# Designing a minibinder against a bacterial BrnT family toxin

The target is a bacterial BrnT family toxin: MEFEWDEPRNELNIQKHGVSFLSAARVFDGPVFTVIENRKDYGEIRYISIGKVEVTELYVVYAVRNRRLRIISARRANRNERRKYREIFP

The starting minibinder is: EIIPKALLKILEEALTYMKAILGDDSITLKNIKEVELRPIKNNGKKKAVAKGFFYYDDDDDDDETAIVANFLYDEEKDNLILINYRKVKKKKKQ

Computed backbone of the complex, before any changes:
Amino acid sequence: MEFEWDEPRNELNIQKHGVSFLSAARVFDGPVFTVIENRKDYGEIRYISIGKVEVTELYVVYAVRNRRLRIISARRANRNERRKYREIFP
Amino acid sequence: EIIPKALLKILEEALTYMKAILGDDSITLKNIKEVELRPIKNNGKKKAVAKGFFYYDDDDDDDETAIVANFLYDEEKDNLILINYRKVKKKKKQ
């Protein structure tokens, strides 16, 4: 199990963004561009990865715990994020 | 899935390489700006390349130094190897 999440949060994310965490996890099947979003303001570091599922670039926010990626939120990448992803991975 | 494994290895081990390169044990995850991860050579070899961008602020002369480092992750051996790096000085606005 490389991924985990809170199921109520997954349900909310689907309602808000039309993206499931299961689908978001699939961005890690291919090239990803990852940044460290924040310091440990809440006691843990947050990461953002941009990757692609089929034809759609997704923006995935997660933490790392016990060598698992805990997905916190996910949405479609915006235009600037897609542009950067495509510059890195043409 | 090789990309999550490569990412975890970067988070666990890349700073060790950077500390050795810079001679500075105070470097933390905050010094990592971004990491590009890509699977390679799917012909029976499960590897990934990672390019890390690190910021290092030397208070002496230069305002800021960036390090761009390339790593190879080998899933079979579960190891991360530093392939090369270069230092890039932060240029002024002009």

All structures and effects described here are computed with a structural model, so they are plausible predictions that no measurement has verified.

## Round 1: K30R

The starting design is our first template, the best design so far, against which a replacement is judged. Its loop residue Lys30 has no lasting contact with the target, so what happens if it becomes arginine?

Predicted affinity falls sharply, and the model can no longer place the binder with confidence. The positive charge is kept and there is no steady contact to lose, so the contacts do not explain this result.

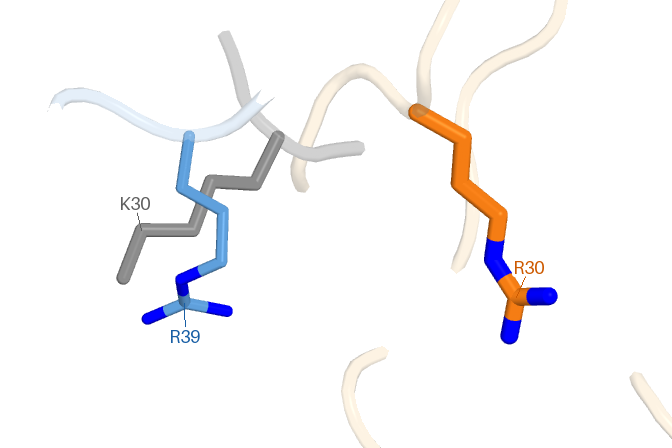
K30R overlaid on the template's pose near target Arg39, with the old side chain gray, the new one orange and target residues blue. Each close-up shows one of several predicted models, with close polar atoms joined by dashes; some don't hold up in repeat predictions, and the text doesn't count them.

## Round 2: I32V

Binder Ile32, also in a loop, rests against target Ile36. Can valine, one carbon smaller, do the same job?

The replacement is strongly disfavored by the calculation, and no reliable binding mode emerges. Both side chains are hydrophobic and branch near the backbone, which suggests that isoleucine's extra reach matters here.

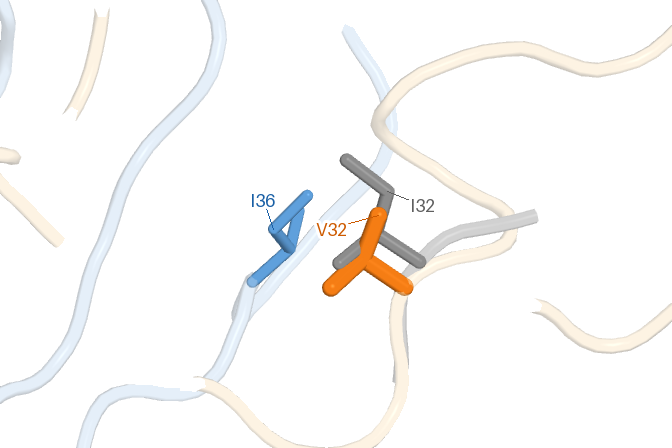
I32V superimposed on the template's pose, with target Ile36.

## Round 3: P4I and R38K

Pro4, in the binder's first helix, touches target Glu2 and Phe28, while Arg38, in its first strand, lies against target Pro31 and Phe89. What follows when they become isoleucine and lysine, respectively?

The pair is predicted to destabilize the complex greatly. Binder Ile4 meets target Phe3, Phe28 and Leu69, binder Lys38 keeps arginine's partners, and the binder shifts on the target. Perhaps isoleucine is too bulky for the original arrangement, but the two effects cannot be separated.

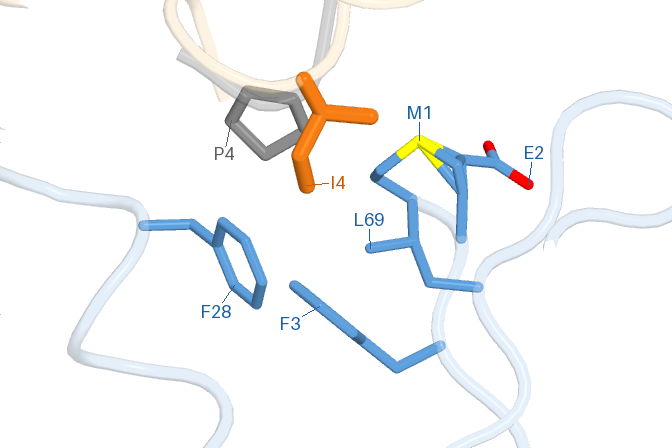
P4I with target Met1, Glu2, Phe3, Phe28 and Leu69.

## Round 4: P4V and K46P

What if binder Pro4, beside target Glu2 and Phe28, becomes valine, while binder Lys46, a loop residue with no regular target partner, becomes proline?

Predicted affinity rises, and both replacements enter the template. Binder Val4 keeps proline's partners and adds target Phe3 and Leu69, and binder Glu1 gains a backbone hydrogen bond to target Glu2. Valine may fill this hydrophobic patch without crowding it. Binder Pro46 makes no steady contact but could stiffen its loop, so neither replacement can take sole credit.

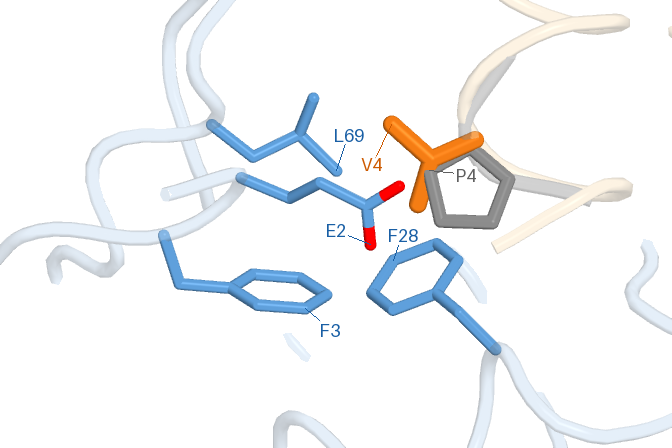
P4V with target Glu2, Phe3, Phe28 and Leu69.

## Round 5: K30R

In the new template, binder Lys30 still lacks a consistent partner on the target. How does arginine fare in this setting?

Predicted affinity is about level, and the template keeps lysine. Binder Arg30 now leans on target Asn38, to no evident benefit. Compare this with round 1: the computed effect of a replacement can depend on the rest of the sequence.

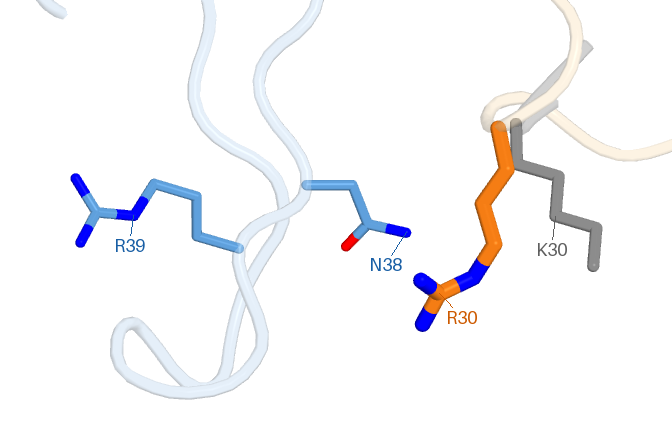
K30R with target Asn38 and Arg39.

## Round 6: L37R

Leu37, in the binder's first strand, shares a backbone hydrogen bond with target Val32 and also nestles against it. What does arginine do in its place?

It is predicted to destabilize the complex severely, leaving the binder's position uncertain. Arginine has the same backbone groups to offer, so the likely trouble is its side chain, which brings a charge to a nonpolar contact where shedding water is costly.

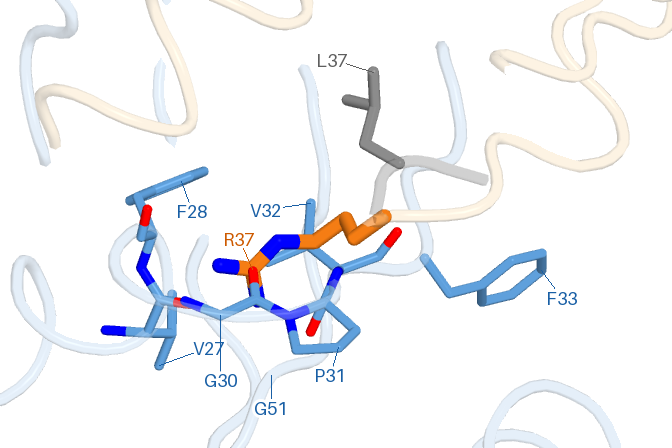
L37R overlaid on the template's pose, with target residues including Phe28, Pro31, Val32 and Phe33.

## Round 7: V4E

Binder Val4 sits among target Glu2, Phe3, Phe28 and Leu69. How does this patch respond to glutamate?

Predicted affinity falls steeply. Of those partners, binder Glu4 retains only Phe3. Binder Glu1 also ceases to sit near the like charge of target Glu2, but any relief is evidently too little. A carboxylate probably suits neither the hydrophobic patch nor the acidic residue at its edge.

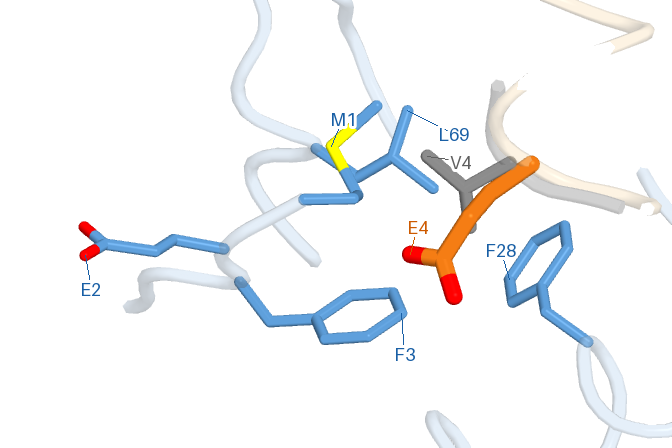
V4E with target Met1, Glu2, Phe3, Phe28 and Leu69.

## Round 8: E1N

Glu1, at the binder's tip, touches target Glu2 and Phe28 and makes hydrogen bonds involving the backbone with target Glu2 and Asp29. Its negative charge lies close to both of these acidic residues. What changes with neutral asparagine?

The replacement is predicted to stabilize the complex and joins the template. Binder Asn1 keeps the backbone bond to target Glu2 and the contact with target Phe28, and it hydrogen bonds to the Phe28 backbone and to target Asp29. The gain plausibly comes from removing charge repulsion while keeping a polar group.

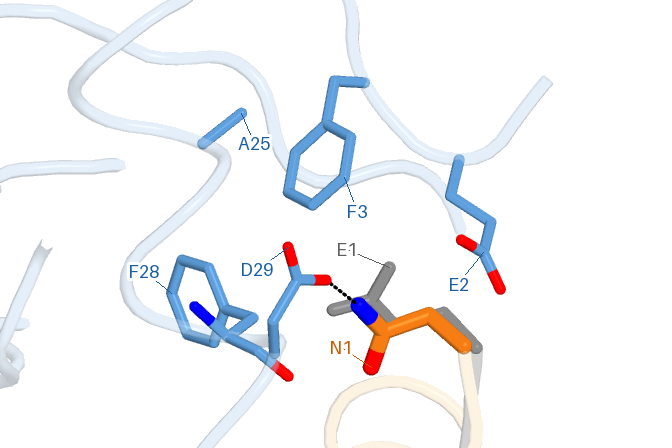
E1N with target Glu2, Phe3, Ala25, Phe28 and Asp29.

## Round 9: L37Q

Binder Leu37 still pairs with the backbone of target Val32 and presses against that residue. Can glutamine, polar but uncharged, stand in for it?

Glutamine is heavily disfavored by the calculation, which finds no trustworthy placement for the binder. Charge alone therefore seems an incomplete explanation for round 6. Both arginine and glutamine replace a branched hydrocarbon with a polar tip, and that loss is the likelier common cause.

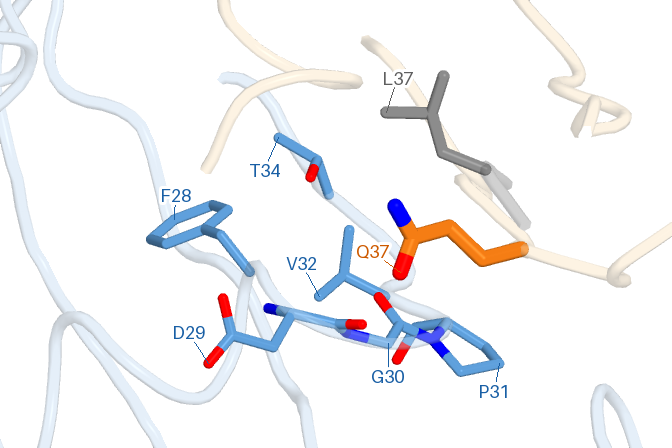
L37Q laid onto the template's pose, with target residues including Pro31, Val32 and Thr34.

## Round 10: V35L

On the same strand, binder Val35 forms a backbone hydrogen bond with target Thr34. Does the larger leucine make a difference?

The calculation has no real preference, and valine stays in the template. Binder Leu35 makes the same bond and adds no contact. Since this position meets the target through its main chain, either hydrophobic side chain can apparently serve.

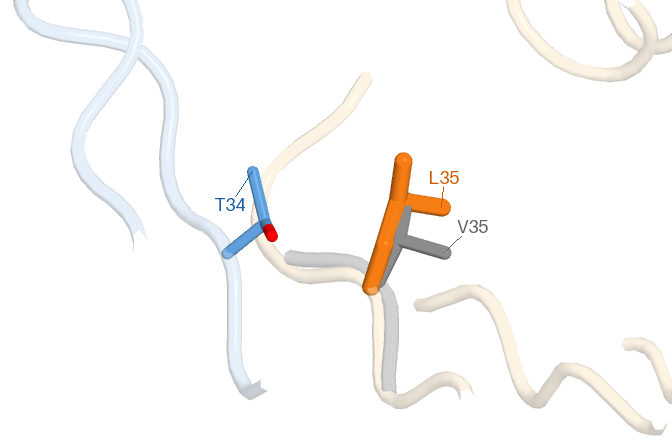
V35L with target Thr34.

## Round 11: E36I

Glu36, next along the binder's strand, lies against target Ile88. What comes of offering that hydrophobic partner an isoleucine?

Predicted affinity hardly moves, so the template stands. Binder Ile36 touches both Ile88 and Phe89 on the target, but the salt bridge between binder Glu34 and target Lys84 disappears. The gain and the loss may cancel, which is a reason to look beyond the replaced residue.

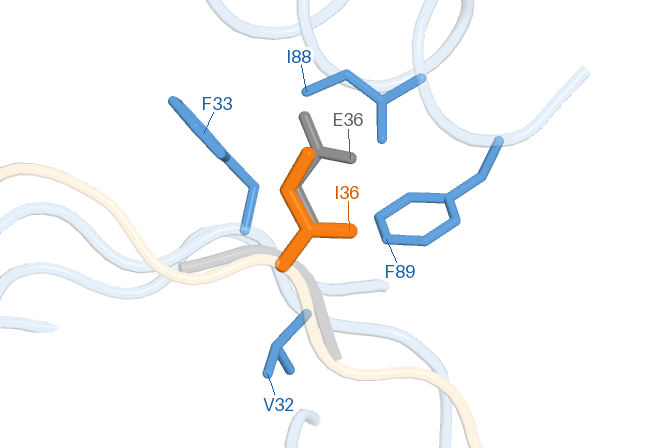
E36I with target Val32, Phe33, Ile88 and Phe89.

## Round 12: K30R

In the present template, binder Lys30 touches target Asn38 and makes a backbone hydrogen bond to it. With lysine now engaged, what does arginine do?

The predicted stability of the complex is essentially unchanged, and lysine is retained. Binder Arg30 stays against target Asn38 without the hydrogen bond, suggesting that this bond contributes little.

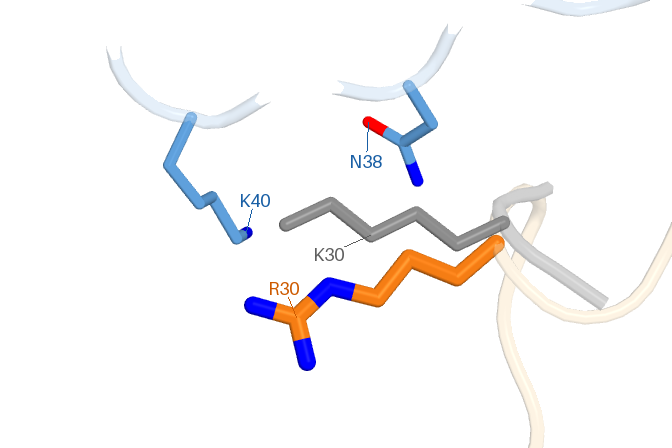
K30R with target Asn38 and Lys40.

## Round 13: K30R and L37Q

Binder Lys30 contacts target Asn38 and binder Leu37 contacts target Val32, each with a backbone hydrogen bond. What happens when arginine and glutamine replace them together?

Predicted affinity falls a long way. The binder moves, and neither new residue holds a steady contact. Binder Val4, Leu29 and Arg38 also lose touch with target Glu2, Ile45 and Phe89, respectively. Rounds 9 and 12 test each replacement alone on this template, and they point to L37Q as the main cause.

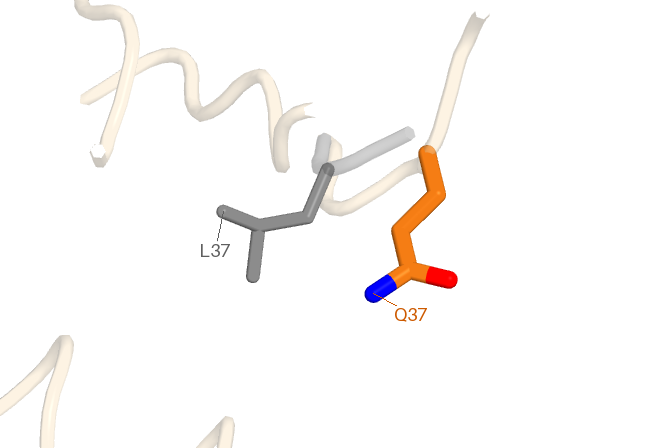
L37Q, with the earlier binder laid onto the variant's pose.

## Round 14: N1S

Binder Asn1 hydrogen bonds with target Glu2, Phe28 and Asp29, and also rests on Phe28. How does the smaller serine compare?

The calculation rates the two about equally, and asparagine remains. Binder Ser1 keeps the bonds to target Glu2 and Phe28, but gives up the packing and the bond to target Asp29. Those extras seem dispensable, which supports the idea that round 8 gains mainly by removing a negative charge.

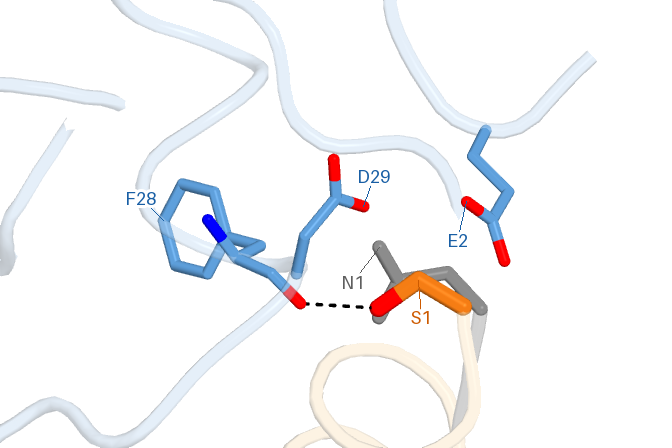
N1S with target Glu2, Phe28 and Asp29.

## Round 15: E12V

Glu12, in the binder's first helix, forms a salt bridge with target Arg67. What is the effect of exchanging this charge for valine?

The replacement is predicted to destabilize the complex markedly. Binder Val12 finds no lasting partner, and although binder Leu8 gains contact with target Val64, binder Leu29 parts from target Ile45. The lost salt bridge is the simplest explanation, and valine's weak preference for helices may add to the cost.

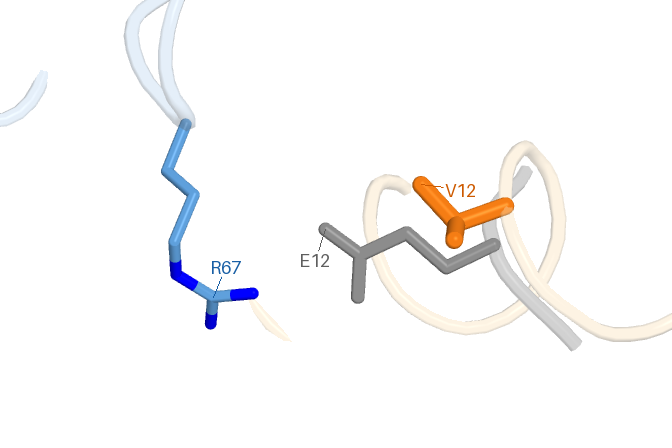
E12V with target Arg67.

## Round 16: K33N

Lys33, in the binder's first strand, only grazes target Thr34, Val35 and Ile36. What might asparagine do here?

Predicted affinity falls, though less steeply than in the previous round. Binder Asn33 gains a backbone hydrogen bond with target Ile36, and binder Leu8 and Glu36 pick up target Val64 and Phe33, respectively. Meanwhile, binder Leu29 loses target Ile45. That loss may outweigh the gains, but the contacts give no clear explanation.

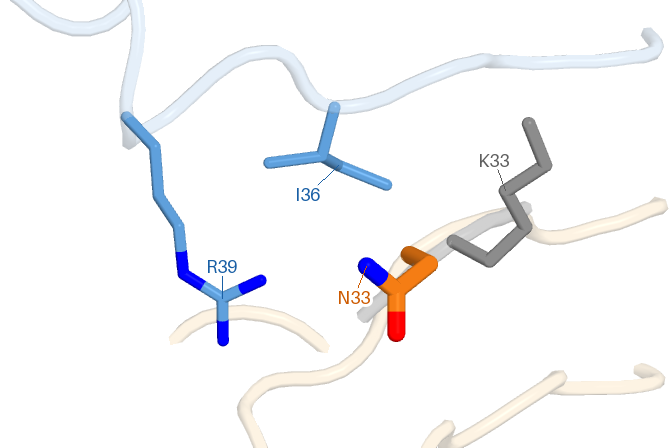
K33N with target Ile36 and Arg39.

## Round 17: K33I and L37R

Suppose binder Lys33, which brushes target Thr34 through Ile36, becomes isoleucine, while binder Leu37, paired with target Val32, becomes arginine. Can a charge and a hydrophobic group trade places along the strand?

The combination is strongly disfavored by the calculation, and no dependable arrangement of the complex is found. L37R behaves similarly alone on an earlier template, so it probably suffices to explain the result. The effect of K33I itself remains unknown.

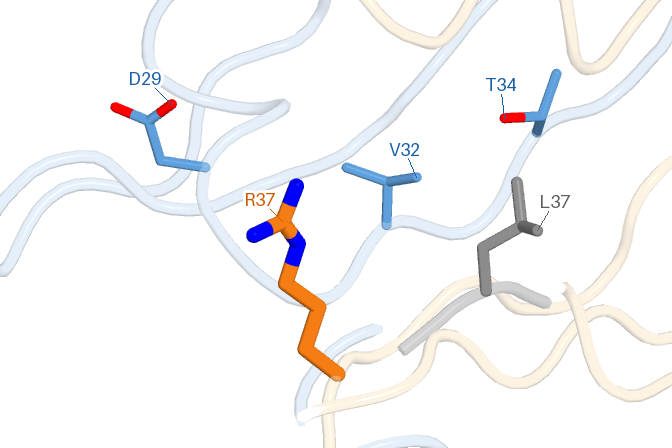
L37R superimposed on the template's pose, with target Asp29, Val32 and Thr34.

## Round 18: R38Q

Binder Arg38 lies along target Pro31 and Phe89. Does it matter if neutral glutamine takes over?

Predicted affinity holds roughly steady, and the template keeps arginine. Binder Gln38 touches the same residues, so this contact probably needs the side chain's carbon stem more than its charge. The salt bridge from binder Glu34 to target Lys84 is again lost without a net penalty, hinting that it is a minor contributor.

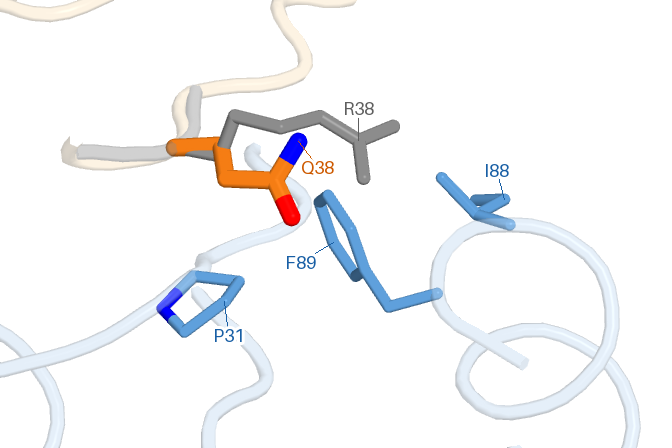
R38Q with target Pro31, Ile88 and Phe89.

## Round 19: I32P

Binder Ile32 meets target Ile36 from the loop just before the first strand. How does proline, nonpolar and rigid, fare there?

It is predicted to destabilize the complex greatly, and the model cannot settle on a placement. Like valine in round 2, proline lacks isoleucine's reach, and its ring may also distort the backbone leading into the strand.

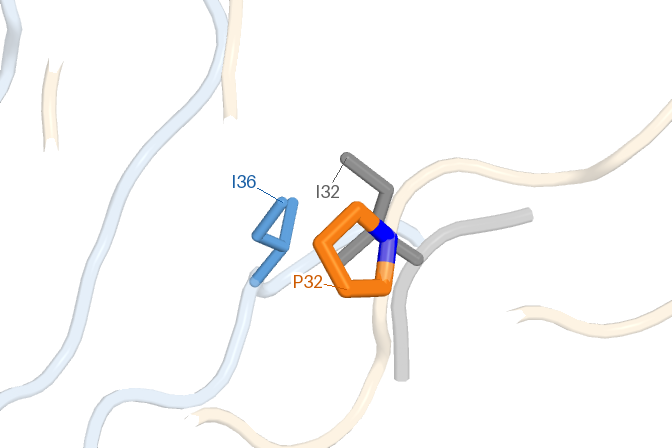
I32P overlaid on the template's pose, with target Ile36.

## The resulting design and what the target wants

The best design overall is the template from round 8, carrying E1N, P4V and K46P: NIIVKALLKILEEALTYMKAILGDDSITLKNIKEVELRPIKNNGKPKAVAKGFFYYDDDDDDDETAIVANFLYDEEKDNLILINYRKVKKKKKQ

Its predicted affinity is far above that of the starting design, and its interface is modelled with confidence.

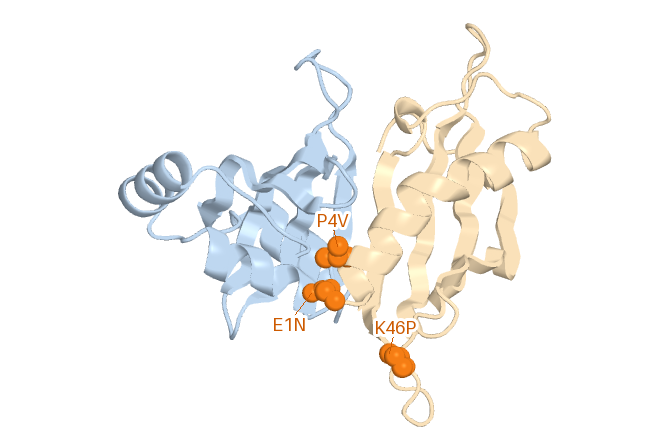
The whole final complex, with the target pale blue, the binder pale orange and side chains that differ from the start as orange spheres.

What, then, does this target want? The predictions favor a binder that holds it with a helix and a strand. On the helix, they favor a compact hydrophobic residue at position 4, facing target Phe3, Phe28 and Leu69. Valine serves, although its gain comes together with K46P. Glutamate is disfavored there, as is isoleucine when combined with R38K. Binder Ile3, Leu7 and Leu11 add contacts with target Phe28, Tyr62 and Tyr47, though none is varied here.

Along the strand, the predictions favor backbone pairing from binder positions 35 and 37 to target Thr34 and Val32, with leucine at 37 and isoleucine at the preceding loop position 32. They argue against polar or charged side chains at 37, shorter ones at 32, and asparagine at 33. Binder positions 35, 36 and 38 tolerate the single replacements tried, as does position 30 in the later templates.

For charge, the predictions favor matching the local surface: a neutral polar residue at binder position 1, beside target Glu2 and Asp29, and an acidic residue at binder position 12, opposite target Arg67.